The target was the large ribosomal subunit protein bL21.

Target sequence: MYAVLKTGGKQYRVQEGDVIYVEKLDAEVDSTVELEEVLAVGTDAGIKVGAPVVAGAKVVAKVAAQGKAKKVIVFKYKAKKDYRRKNGHRQPYTKLVIEKIEA

Starting antibody Fv, with heavy chain (HC) and light chain (LC) each numbered sequentially: VH: EVQLVQSGAEVKKPGSSVKVSCKASGGTSKAYILSWVRQAPGQGLEWMGVILHKVGFTNYAQKFQGRVTITADESTSTAYMELSSLRSEDTAVYYCARLEEGTSYFQYWGQGTLVTVSS VL: NFMLTQPHSVSESPGKTVTISCTRSSGSITSAHVQWYQQRPGSAPTTVIYENNKRPSGVPDRFSGSIDSSSNSASLTISGLKTEDEADYYCQSGSNTQPMFVFGGGTKLTVL

Computed backbone of the complex, before any changes:
């Protein structure tokens, strides 16, 4: 069983046990979140597609971490370090462990 | 009953791109799954990719990843398949095929579009 | 990530029975339903079996499908062969982990 879920404007194909990194959610580490914007659910019997969401479907996930993505700076020679960005932006993220797909 | 009507045959040069359309007529379900499947002359059916209607989620066969783009326009009930960097091996009949939500079989097929890639 | 292998061709006489195999290369044949399509020359495919062993409306009951977990395969059986059954036949399966589909290589059925 898999689901296609949407969060933070992005779509993710997930199975139970998967680890995904999503746009930051306002939740505590070790808490459980319910993701209700489920766009599709797939099984051995077929694919149920939402219009736009699959009614009654949800994905239960555990918040494993809250963090910021590392900024990668690529220079022409890669070894040049005479300029560094003072205010680099690191995208906040939430690490989720998918515990259950309810369809 | 749904009918799928595809755009006409095309002759293309190697390295170019082709965009094939597939227009649905008749009844329209709110949710369906549409794939593109090709068949080279004398060869079998080869799945290229899928779009989940209204959702816009796409998935492509590894062989076509990076060369194929499947899109849909809900306002015209038309799906598109674009294949880039064409080679002679891409000469085939291209089908759109649609299945209803909750099933795993392609109930509706377009008539096919012959794309010939020759130098 | 898997292949479905079919015999290239089979032939049999009118009135007889033919079985076309479809063997999955990796993962279980039971992880997704198997469909069978018939394609006559110059035409798009049509479904003869879906969900392993079900027939769409209008498909004669002499068409049947089965699954054999031990050989990791599916089979299409056509009994009481008619000359109109002469066509190419494709098995198709999918995935229970992502939205994807795989076709078998196809089998040409000749009715002699």
């Amino acid at each position: 069983m898999y689901a296609v879920l949407k969060t933070g404007g992005k779509q993710y194909r997930v199975q139970e046990g998967d680890v995904i990194y999503v746009e930051k959610l306002d939740a505590e580490v070790d808490s459980t979140v319910e993701l209700e914007e489920v766009l599709a659910v797939g099984t051995d019997a077929g694919i149920k597609v939402g219009a736009p969401v699959v009614a009654g479907a949800k994905v239960v996930a555990k918040v494993a971490a809250q963090g910021k993505a590392k900024k990668v700076i690529v220079f022409k020679y890669k070894a040049k370090k005479d300029y560094r960005r003072k205010n680099g932006h690191r995208q906040p993220y939430t690490k989720l462990v998918i515990e259950k797909i309810e369809a | 009953e749904v009918q799928l009507v595809q755009s006409g045959a095309e002759v293309k040069k190697p390295g170019s791109s082709v965009k094939v359309s597939c227009k649905a007529s008749g009844g329209t379900s709110k949710a369906y799954i549409l794939s593109w499947v090709r068949q080279a002359p004398g060869q079998g059916l080869e799945w290229m990719g899928v779009i989940l209607h209204k959702v816009g989620f796409t998935n492509y066969a590894q062989k076509f990843q990076g060369r194929v783009t499947i899109t849909a326009d809900e306002s015209t009930s038309t799906a598109y398949m674009e294949l880039s960097s064409l080679r002679s091996e891409d000469t085939a009949v291209y089908y759109c095929a649609r299945l209803e939500e909750g099933t795993s079989y392609f109930q509706y097929w377009g008539q096919g579009t012959l794309v010939t890639v020759s130098s | 990530n898997f292949m479905l292998t079919q015999p290239h061709s089979v032939s049999e006489s009118p009135g007889k029975t033919v079985t076309i195999s479809c063997t999955r290369s990796s993962g279980s044949i039971t992880s997704a339903h198997v469909q069978w399509y018939q394609q006559r020359p110059g035409s798009a495919p049509t479904t003869v079996i879906y969900e392993n062993n079900k027939r769409p409306s209008g498909v004669p009951d002499r068409f049947s499908g089965s699954i054999d977990s031990s050989s990791n395969s599916a089979s299409l059986t056509i009994s009481g062969l008619k000359t109109e059954d002469e066509a190419d036949y494709y098995c198709q399966s999918g995935s229970n982990t992502q939205p994807m589909f795989v076709f078998g290589g196809g089998t040409k059925l000749t009715v002699l």

All structures and binding effects here were computed rather than measured, and they may be mistaken.

## Round 1: HC 52 and 53

HC Leu52Tyr and His53Asn together gave a large predicted loss against the starting design, which served as the template (the best design so far). In CDR-H2, Leu52 had rested against target Val49, while His53 had only grazed target Val49 and Gly50. The variant could not be placed reliably on the target. Tyrosine may have been a poor fit beside Val49, but neither swap was tested alone.

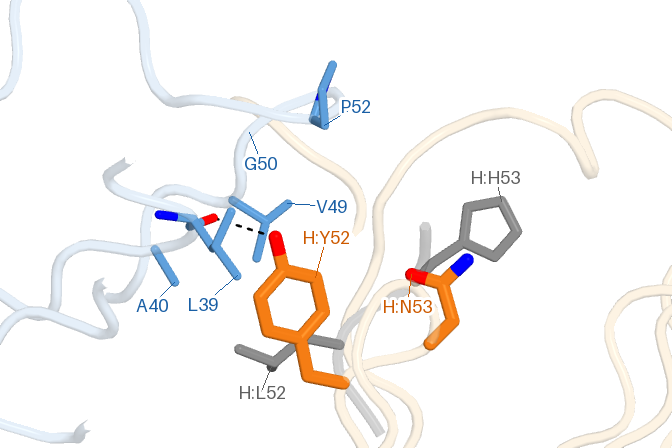
HC Leu52Tyr and His53Asn near target Leu39, Val49 and Gly50, with old side chains gray, new ones orange and target residues blue. The close-ups each come from a single predicted structure, whose polar contacts are dashed; the text goes by what most predictions agree on, which may be fewer bonds.

## Round 2: HC 52 and LC 99

With HC Leu52Val and LC Pro99Val, predicted affinity fell sharply. The swaps altered the leucine against target Val49 and the CDR-L3 proline against target Tyr2, and no dependable binding mode emerged. Since valine is also nonpolar, hydrophobicity alone seemed insufficient at one or both sites.

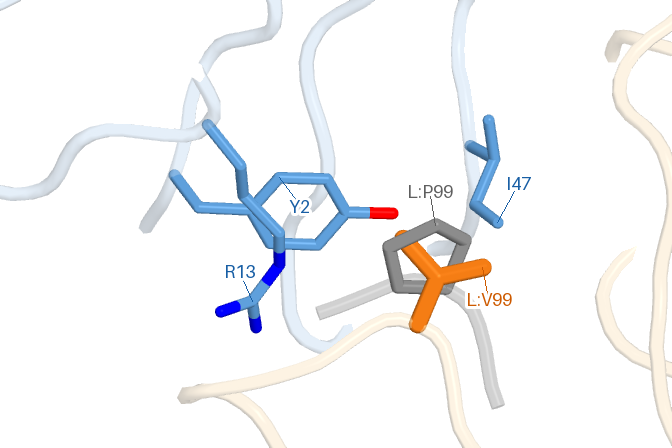
LC Pro99Val with target Tyr2, Arg13 and Ile47.

## Round 3: LC 101

LC Phe101His made a poorer predicted binder. The phenylalanine, in CDR-L3, had brushed target Ile47, whereas histidine held no consistent contact. A more polar ring probably suited this hydrophobic neighbor less well, although the original contact was faint.

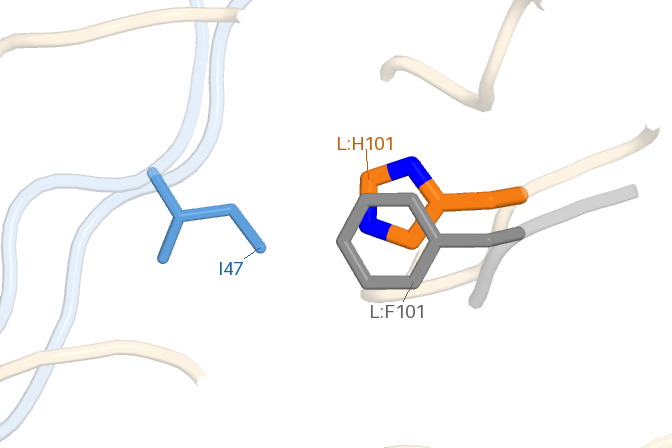
LC Phe101His beside target Ile47.

## Round 4: LC 99

Predicted affinity fell with LC Pro99Met. Methionine still lay against target Tyr2, and LC His33 even added a hydrogen bond to the backbone of target Asp44, so the contacts did not explain the loss. One possibility was that proline's rigid ring helped hold CDR-L3 in shape.

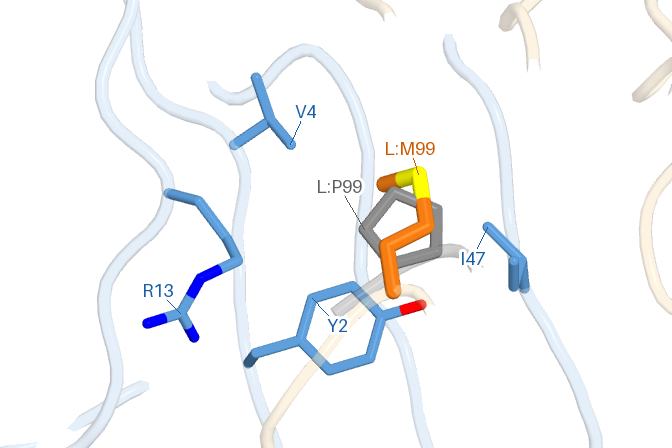
LC Pro99Met among target Tyr2, Val4, Arg13 and Ile47.

## Round 5: LC 96 and 97

Pairing LC Asn96Phe with Thr97Asn in CDR-L3 brought a predicted loss. Position 96 traded its backbone hydrogen bond with target Met1 for packing against that residue. Position 97 kept both its backbone hydrogen bond to target Arg13 and its contact with target Gln15. The visible change was at 96, but either swap could have carried the cost.

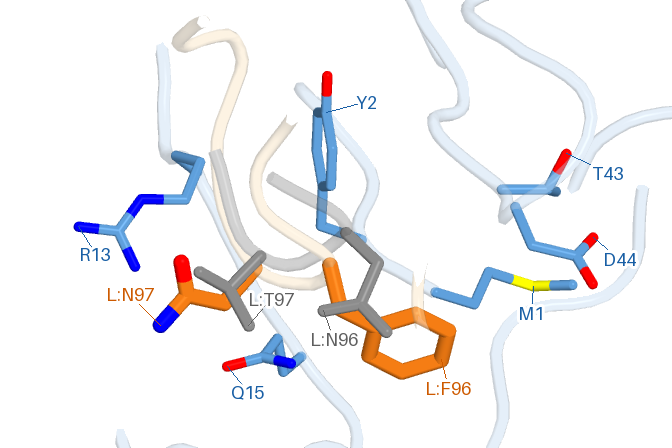
LC Asn96Phe and Thr97Asn with target Met1, Arg13 and Gln15.

## Round 6: HC 55 and LC 101

The variant carrying HC Val55Ile and LC Phe101Gly was a far poorer predicted binder. Val55, in CDR-H2, had leaned on target Leu39 and hydrogen-bonded through its backbone to target Gln11, while Phe101 had lightly met target Ile47. The new complex was too uncertain to interpret. Removing the aromatic ring may have left a cavity, or isoleucine may have crowded its site.

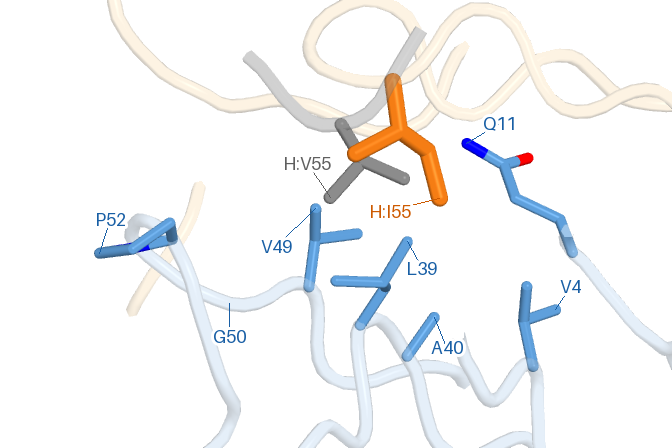
HC Val55Ile near target Gln11, Leu39 and Val49.

## Round 7: HC 52 and 57

HC Leu52Trp with Phe57Gln produced a large predicted loss. In the template, these CDR-H2 residues covered target strands, Leu52 at target Val49 and Phe57 across target Val4, Gln11 and Arg13. The variant had no trustworthy placement. Excess bulk at 52 and the loss of a flat aromatic face at 57 were both plausible causes.

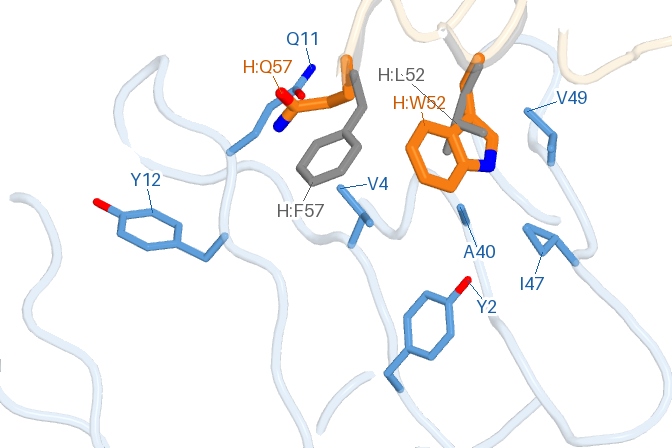
HC Leu52Trp and Phe57Gln, laid onto the template's pose, with target Val4, Gln11, Ile47 and Val49.

## Round 8: LC 98

Predicted affinity fell steeply with LC Gln98Asn. The CDR-L3 glutamine had made only glancing contact with target Tyr2 and Arg13, yet shortening it by a methylene left the binding mode unresolved. Those faint contacts did not account for so large an effect.

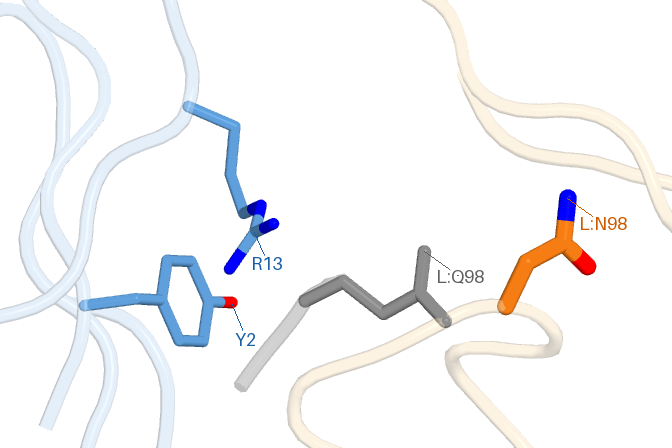
LC Gln98Asn, overlaid on the template's pose, beside target Tyr2 and Arg13.

## Round 9: HC 101 and LC 33

HC Glu101Ser and LC His33Leu together gave a predicted gain, and this variant became the template. In CDR-H3, glutamate had made no lasting contact, whereas serine hydrogen-bonded to the backbone of target Val49. In CDR-L1, leucine kept histidine's backbone hydrogen bond with target Asp44 and its packing against target Ala45, but no longer packed against Asp44. HC Val55 also reached target Val49.

A short hydroxyl side chain is well suited to an exposed strand backbone, which made the serine an attractive explanation, but this round did not separate the swaps.

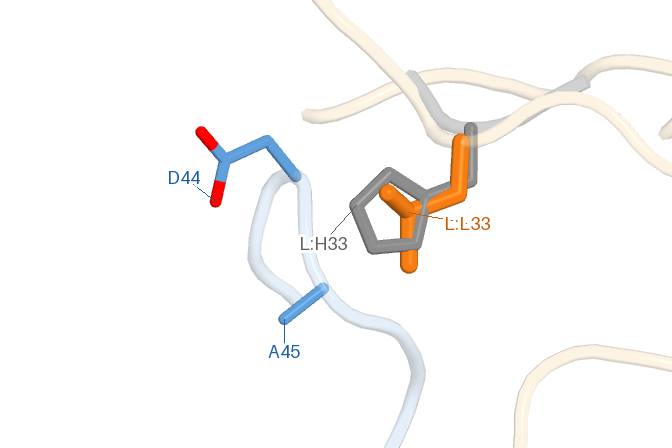
LC His33Leu next to target Asp44 and Ala45.

## Round 10: HC 55 and 57

Combining HC Val55Leu and Phe57Tyr made a poorer predicted binder. Position 55 retained its backbone bond to target Gln11 and its contacts with target Leu39 and Val49, and the ring at 57 still covered target Val4 and Arg13. The unchanged contacts left the loss unexplained, though a subtle difference in fit was possible.

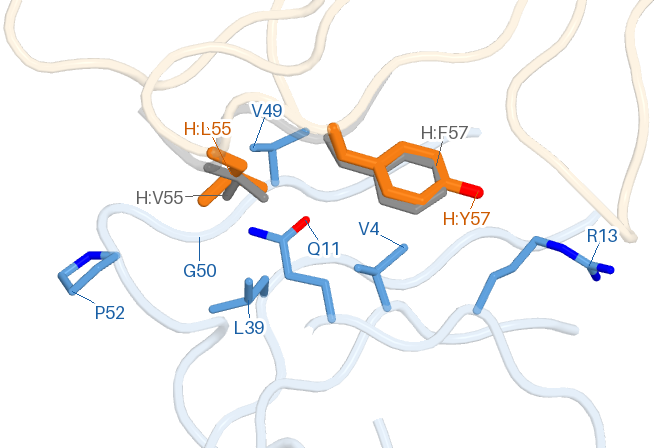
HC Val55Leu and Phe57Tyr with target Val4, Gln11, Arg13, Leu39 and Val49.

## Round 11: LC 94

Predicted affinity rose with LC Gly94Ser, which was carried into the template. Neither residue made steady contact with the target, so the interface offered no direct explanation. Serine allows fewer backbone conformations than glycine and may have steadied CDR-L3.

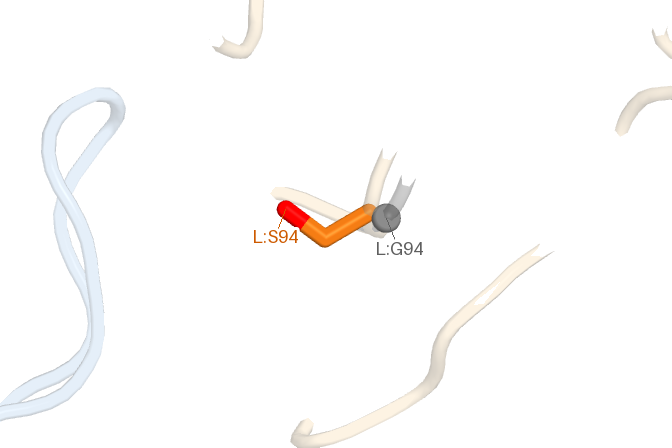
LC Gly94Ser, with no target residue close enough to be drawn.

## Round 12: HC 52 and 101

HC Leu52Ala plus Ser101Phe led to a large predicted loss. Both new residues merely skimmed target Val49, so the leucine's packing and the serine's hydrogen bond there were gone.

The changes spread along CDR-H2. HC Val55 lost its bond to target Gln11 and its contact with Val49, meeting target Pro52 instead. HC Phe57 exchanged target Arg13 for Ala40, and HC Asn59 gained a hydrogen bond to that arginine. Loosening the hold on Val49 from both loops appeared to let the interface shift.

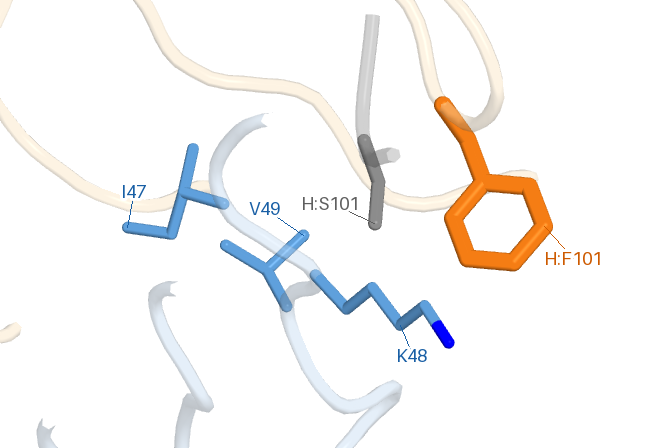
HC Ser101Phe alongside target Ile47, Lys48 and Val49.

## Round 13: LC 33

LC Leu33Thr left predicted affinity about the same, and the template kept leucine. Threonine preserved the backbone hydrogen bond with target Asp44 but gave up the packing against target Ala45. That packing therefore seemed to matter little. The bond, which needs only main-chain atoms, had now formed with histidine, leucine and threonine.

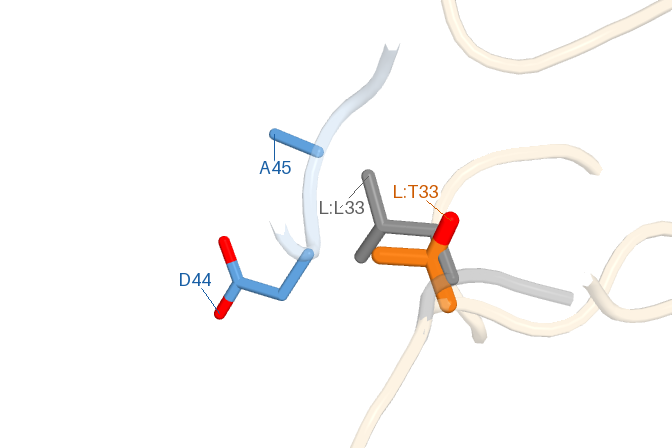
LC Leu33Thr beside target Asp44 and Ala45.

## Round 14: HC 56 and 104

With HC Gly56Ser and Ser104Glu, predicted affinity fell. Position 56, in CDR-H2, had no stable target contact before or after. In CDR-H3, Ser104 had only brushed target Ala45, whereas glutamate lay against target Ala45 and Gly46 and hydrogen-bonded to the Gly46 backbone. Meanwhile, LC Leu33 lost its backbone bond with target Asp44.

A negative charge near Asp44 may have offset the new contacts, or CDR-H2 may have needed glycine's flexibility.

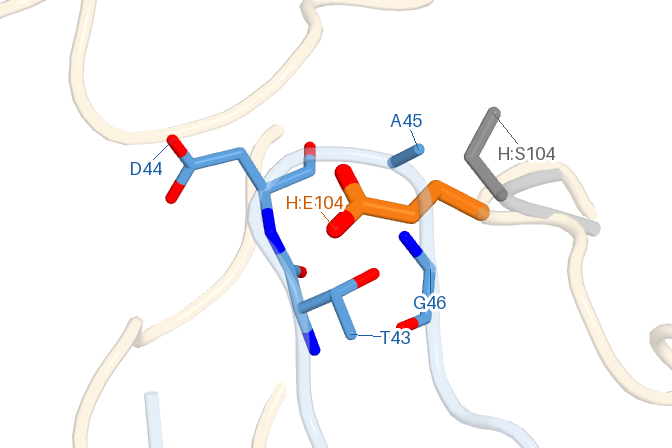
HC Ser104Glu near target Thr43, Asp44, Ala45 and Gly46.

## Round 15: HC 32 and LC 96

HC Tyr32Phe and LC Asn96Met brought neither a predicted gain nor a loss, and were not retained. Either ring at CDR-H1 position 32 only grazed target Val49. Methionine kept the backbone bond with target Met1 and added contact with target Thr43 and Asp44, and LC Leu33 also settled against Asp44. Extra packing on these polar residues apparently offered little.

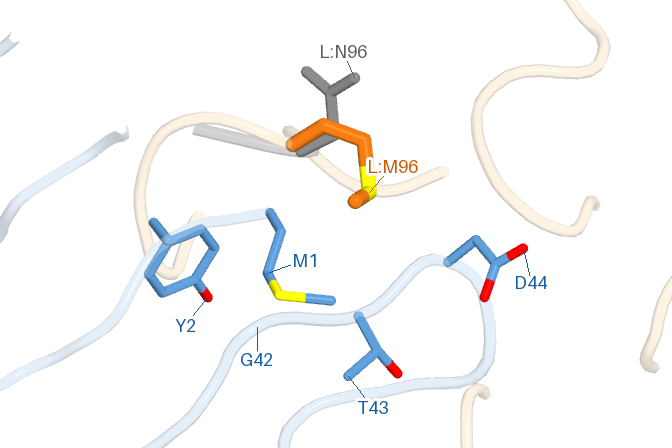
LC Asn96Met with target Met1, Thr43 and Asp44.

## Round 16: LC 96 and 98

Predicted affinity held roughly level with LC Asn96Ser and Gln98Val, so the template stood. Serine lost the backbone bond with target Met1 and stayed in only faint contact with target Met1, Tyr2 and Gln15. Valine skimmed target Tyr2, where glutamine had skimmed both Tyr2 and Arg13. The result suggested that the Met1 bond was dispensable.

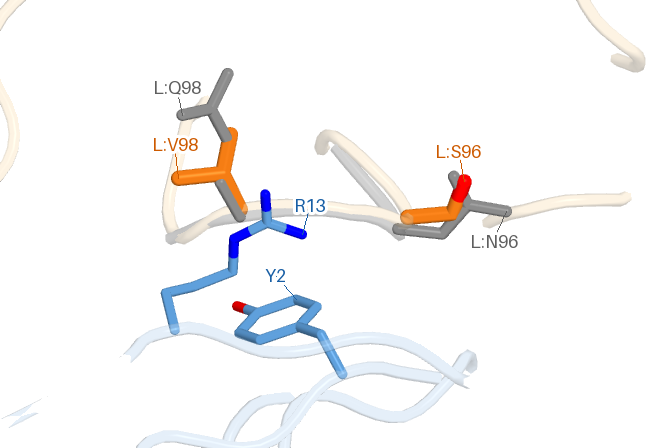
LC Asn96Ser and Gln98Val near target Tyr2 and Arg13.

## Round 17: HC 99 and 104

The variant carrying HC Leu99Ala and Ser104Leu in CDR-H3 was a better predicted binder and became the template. Position 99 had no persistent target contact in either form. Where serine had just reached target Ala45, Leu104 stretched along target Ala45, Gly46 and Ile47. Target Ile47 also gained packing from HC Leu52 and a backbone-to-backbone hydrogen bond with HC Thr103. HC Val55 met target Gly50, while LC Asn96 lost its bond with target Met1.

Leucine probably matched this nonpolar stretch better than serine or glutamate, although Ala99 may have helped by letting the loop settle differently.

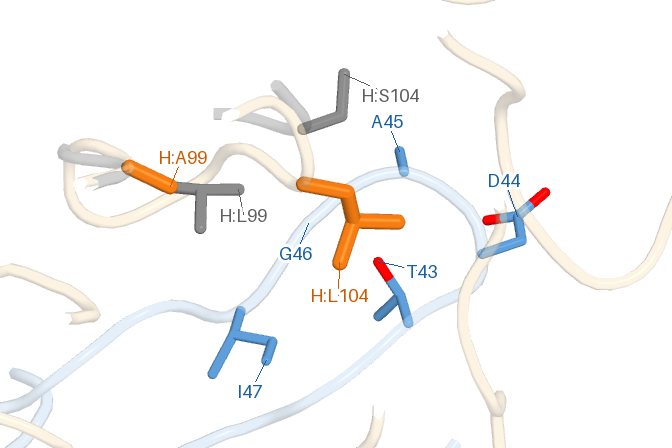
HC Ser104Leu and Leu99Ala with target Ala45, Gly46 and Ile47.

## Round 18: LC 98

LC Gln98Val on its own gave a comparable predicted binder, and the template kept glutamine. Both residues made marginal contact with target Tyr2 and Arg13, and LC Phe101 lost its packing against target Ile47 without evident cost. Because valine was tolerated, the large predicted loss with asparagine in round 8 was unlikely to reflect a simple need for glutamine's length.

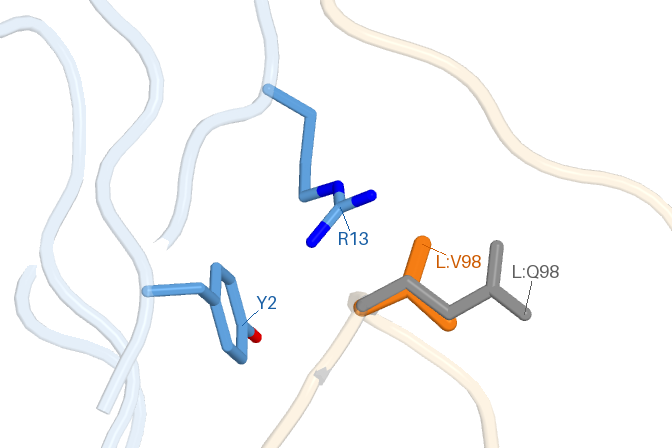
LC Gln98Val beside target Tyr2 and Arg13.

## The top-ranked design

The round 17 template ranked highest in the series and was a far better predicted binder than the start, with a confidently modelled interface. It carried HC Leu99Ala, Glu101Ser and Ser104Leu, together with LC His33Leu and Gly94Ser.

Final sequence: VH: EVQLVQSGAEVKKPGSSVKVSCKASGGTSKAYILSWVRQAPGQGLEWMGVILHKVGFTNYAQKFQGRVTITADESTSTAYMELSSLRSEDTAVYYCARAESGTLYFQYWGQGTLVTVSS VL: NFMLTQPHSVSESPGKTVTISCTRSSGSITSALVQWYQQRPGSAPTTVIYENNKRPSGVPDRFSGSIDSSSNSASLTISGLKTEDEADYYCQSSSNTQPMFVFGGGTKLTVL

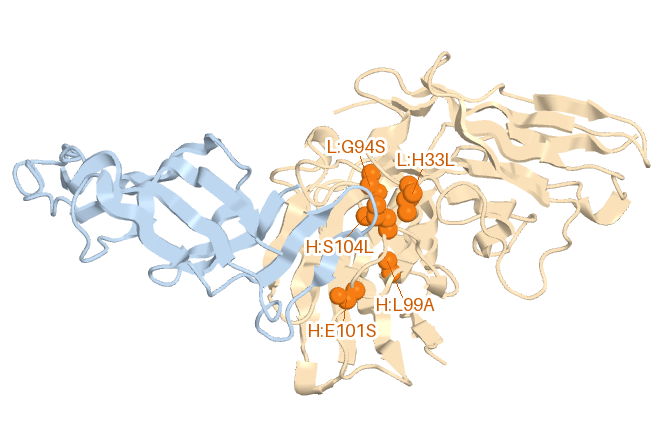
The whole final complex, with the target pale blue, the binder pale orange and side chains that differ from the start as orange spheres.

## What the predictions favored

The predictions favored a binder that covered target Ala45 through Val49 with nonpolar side chains while hydrogen-bonding to the backbone there. HC Ile33 and Leu52 lay against target Ile47 and Val49, flanked by HC Ala31 and LC Phe101. CDR-H3 bonded to target Ile47 through the main chain of HC Gly102 and Thr103. The preferred combination in that loop had a small hydroxyl side chain at HC 101, an aliphatic one at HC 104 and alanine at HC 99, though each arrived in a paired swap.

Nearby, the favored residues were a compact valine at HC 55, by target Gln11 and Leu39, and phenylalanine at HC 57, across target Val4, Gln11 and Arg13. LC Thr97 met target Arg13 and Gln15, and proline was preferred at LC 99 against target Tyr2. Serine outranked glycine at LC 94 without any steady target contact. LC 33 bonded to target Asp44 through its backbone and accepted leucine or threonine, while LC 96 appeared to tolerate methionine or serine.

The single swaps to avoid were LC Gln98Asn, Pro99Met and Phe101His. Every pair that replaced HC Leu52 gave a large predicted loss. Pairs that altered HC Val55 or Phe57 were also disfavored, as were HC Gly56Ser with Ser104Glu and LC Asn96Phe with Thr97Asn. Added contacts did not reliably raise predicted affinity, and the best-ranked designs left CDR-H2 intact while fitting CDR-H3 to the target strand around Ile47 and Val49.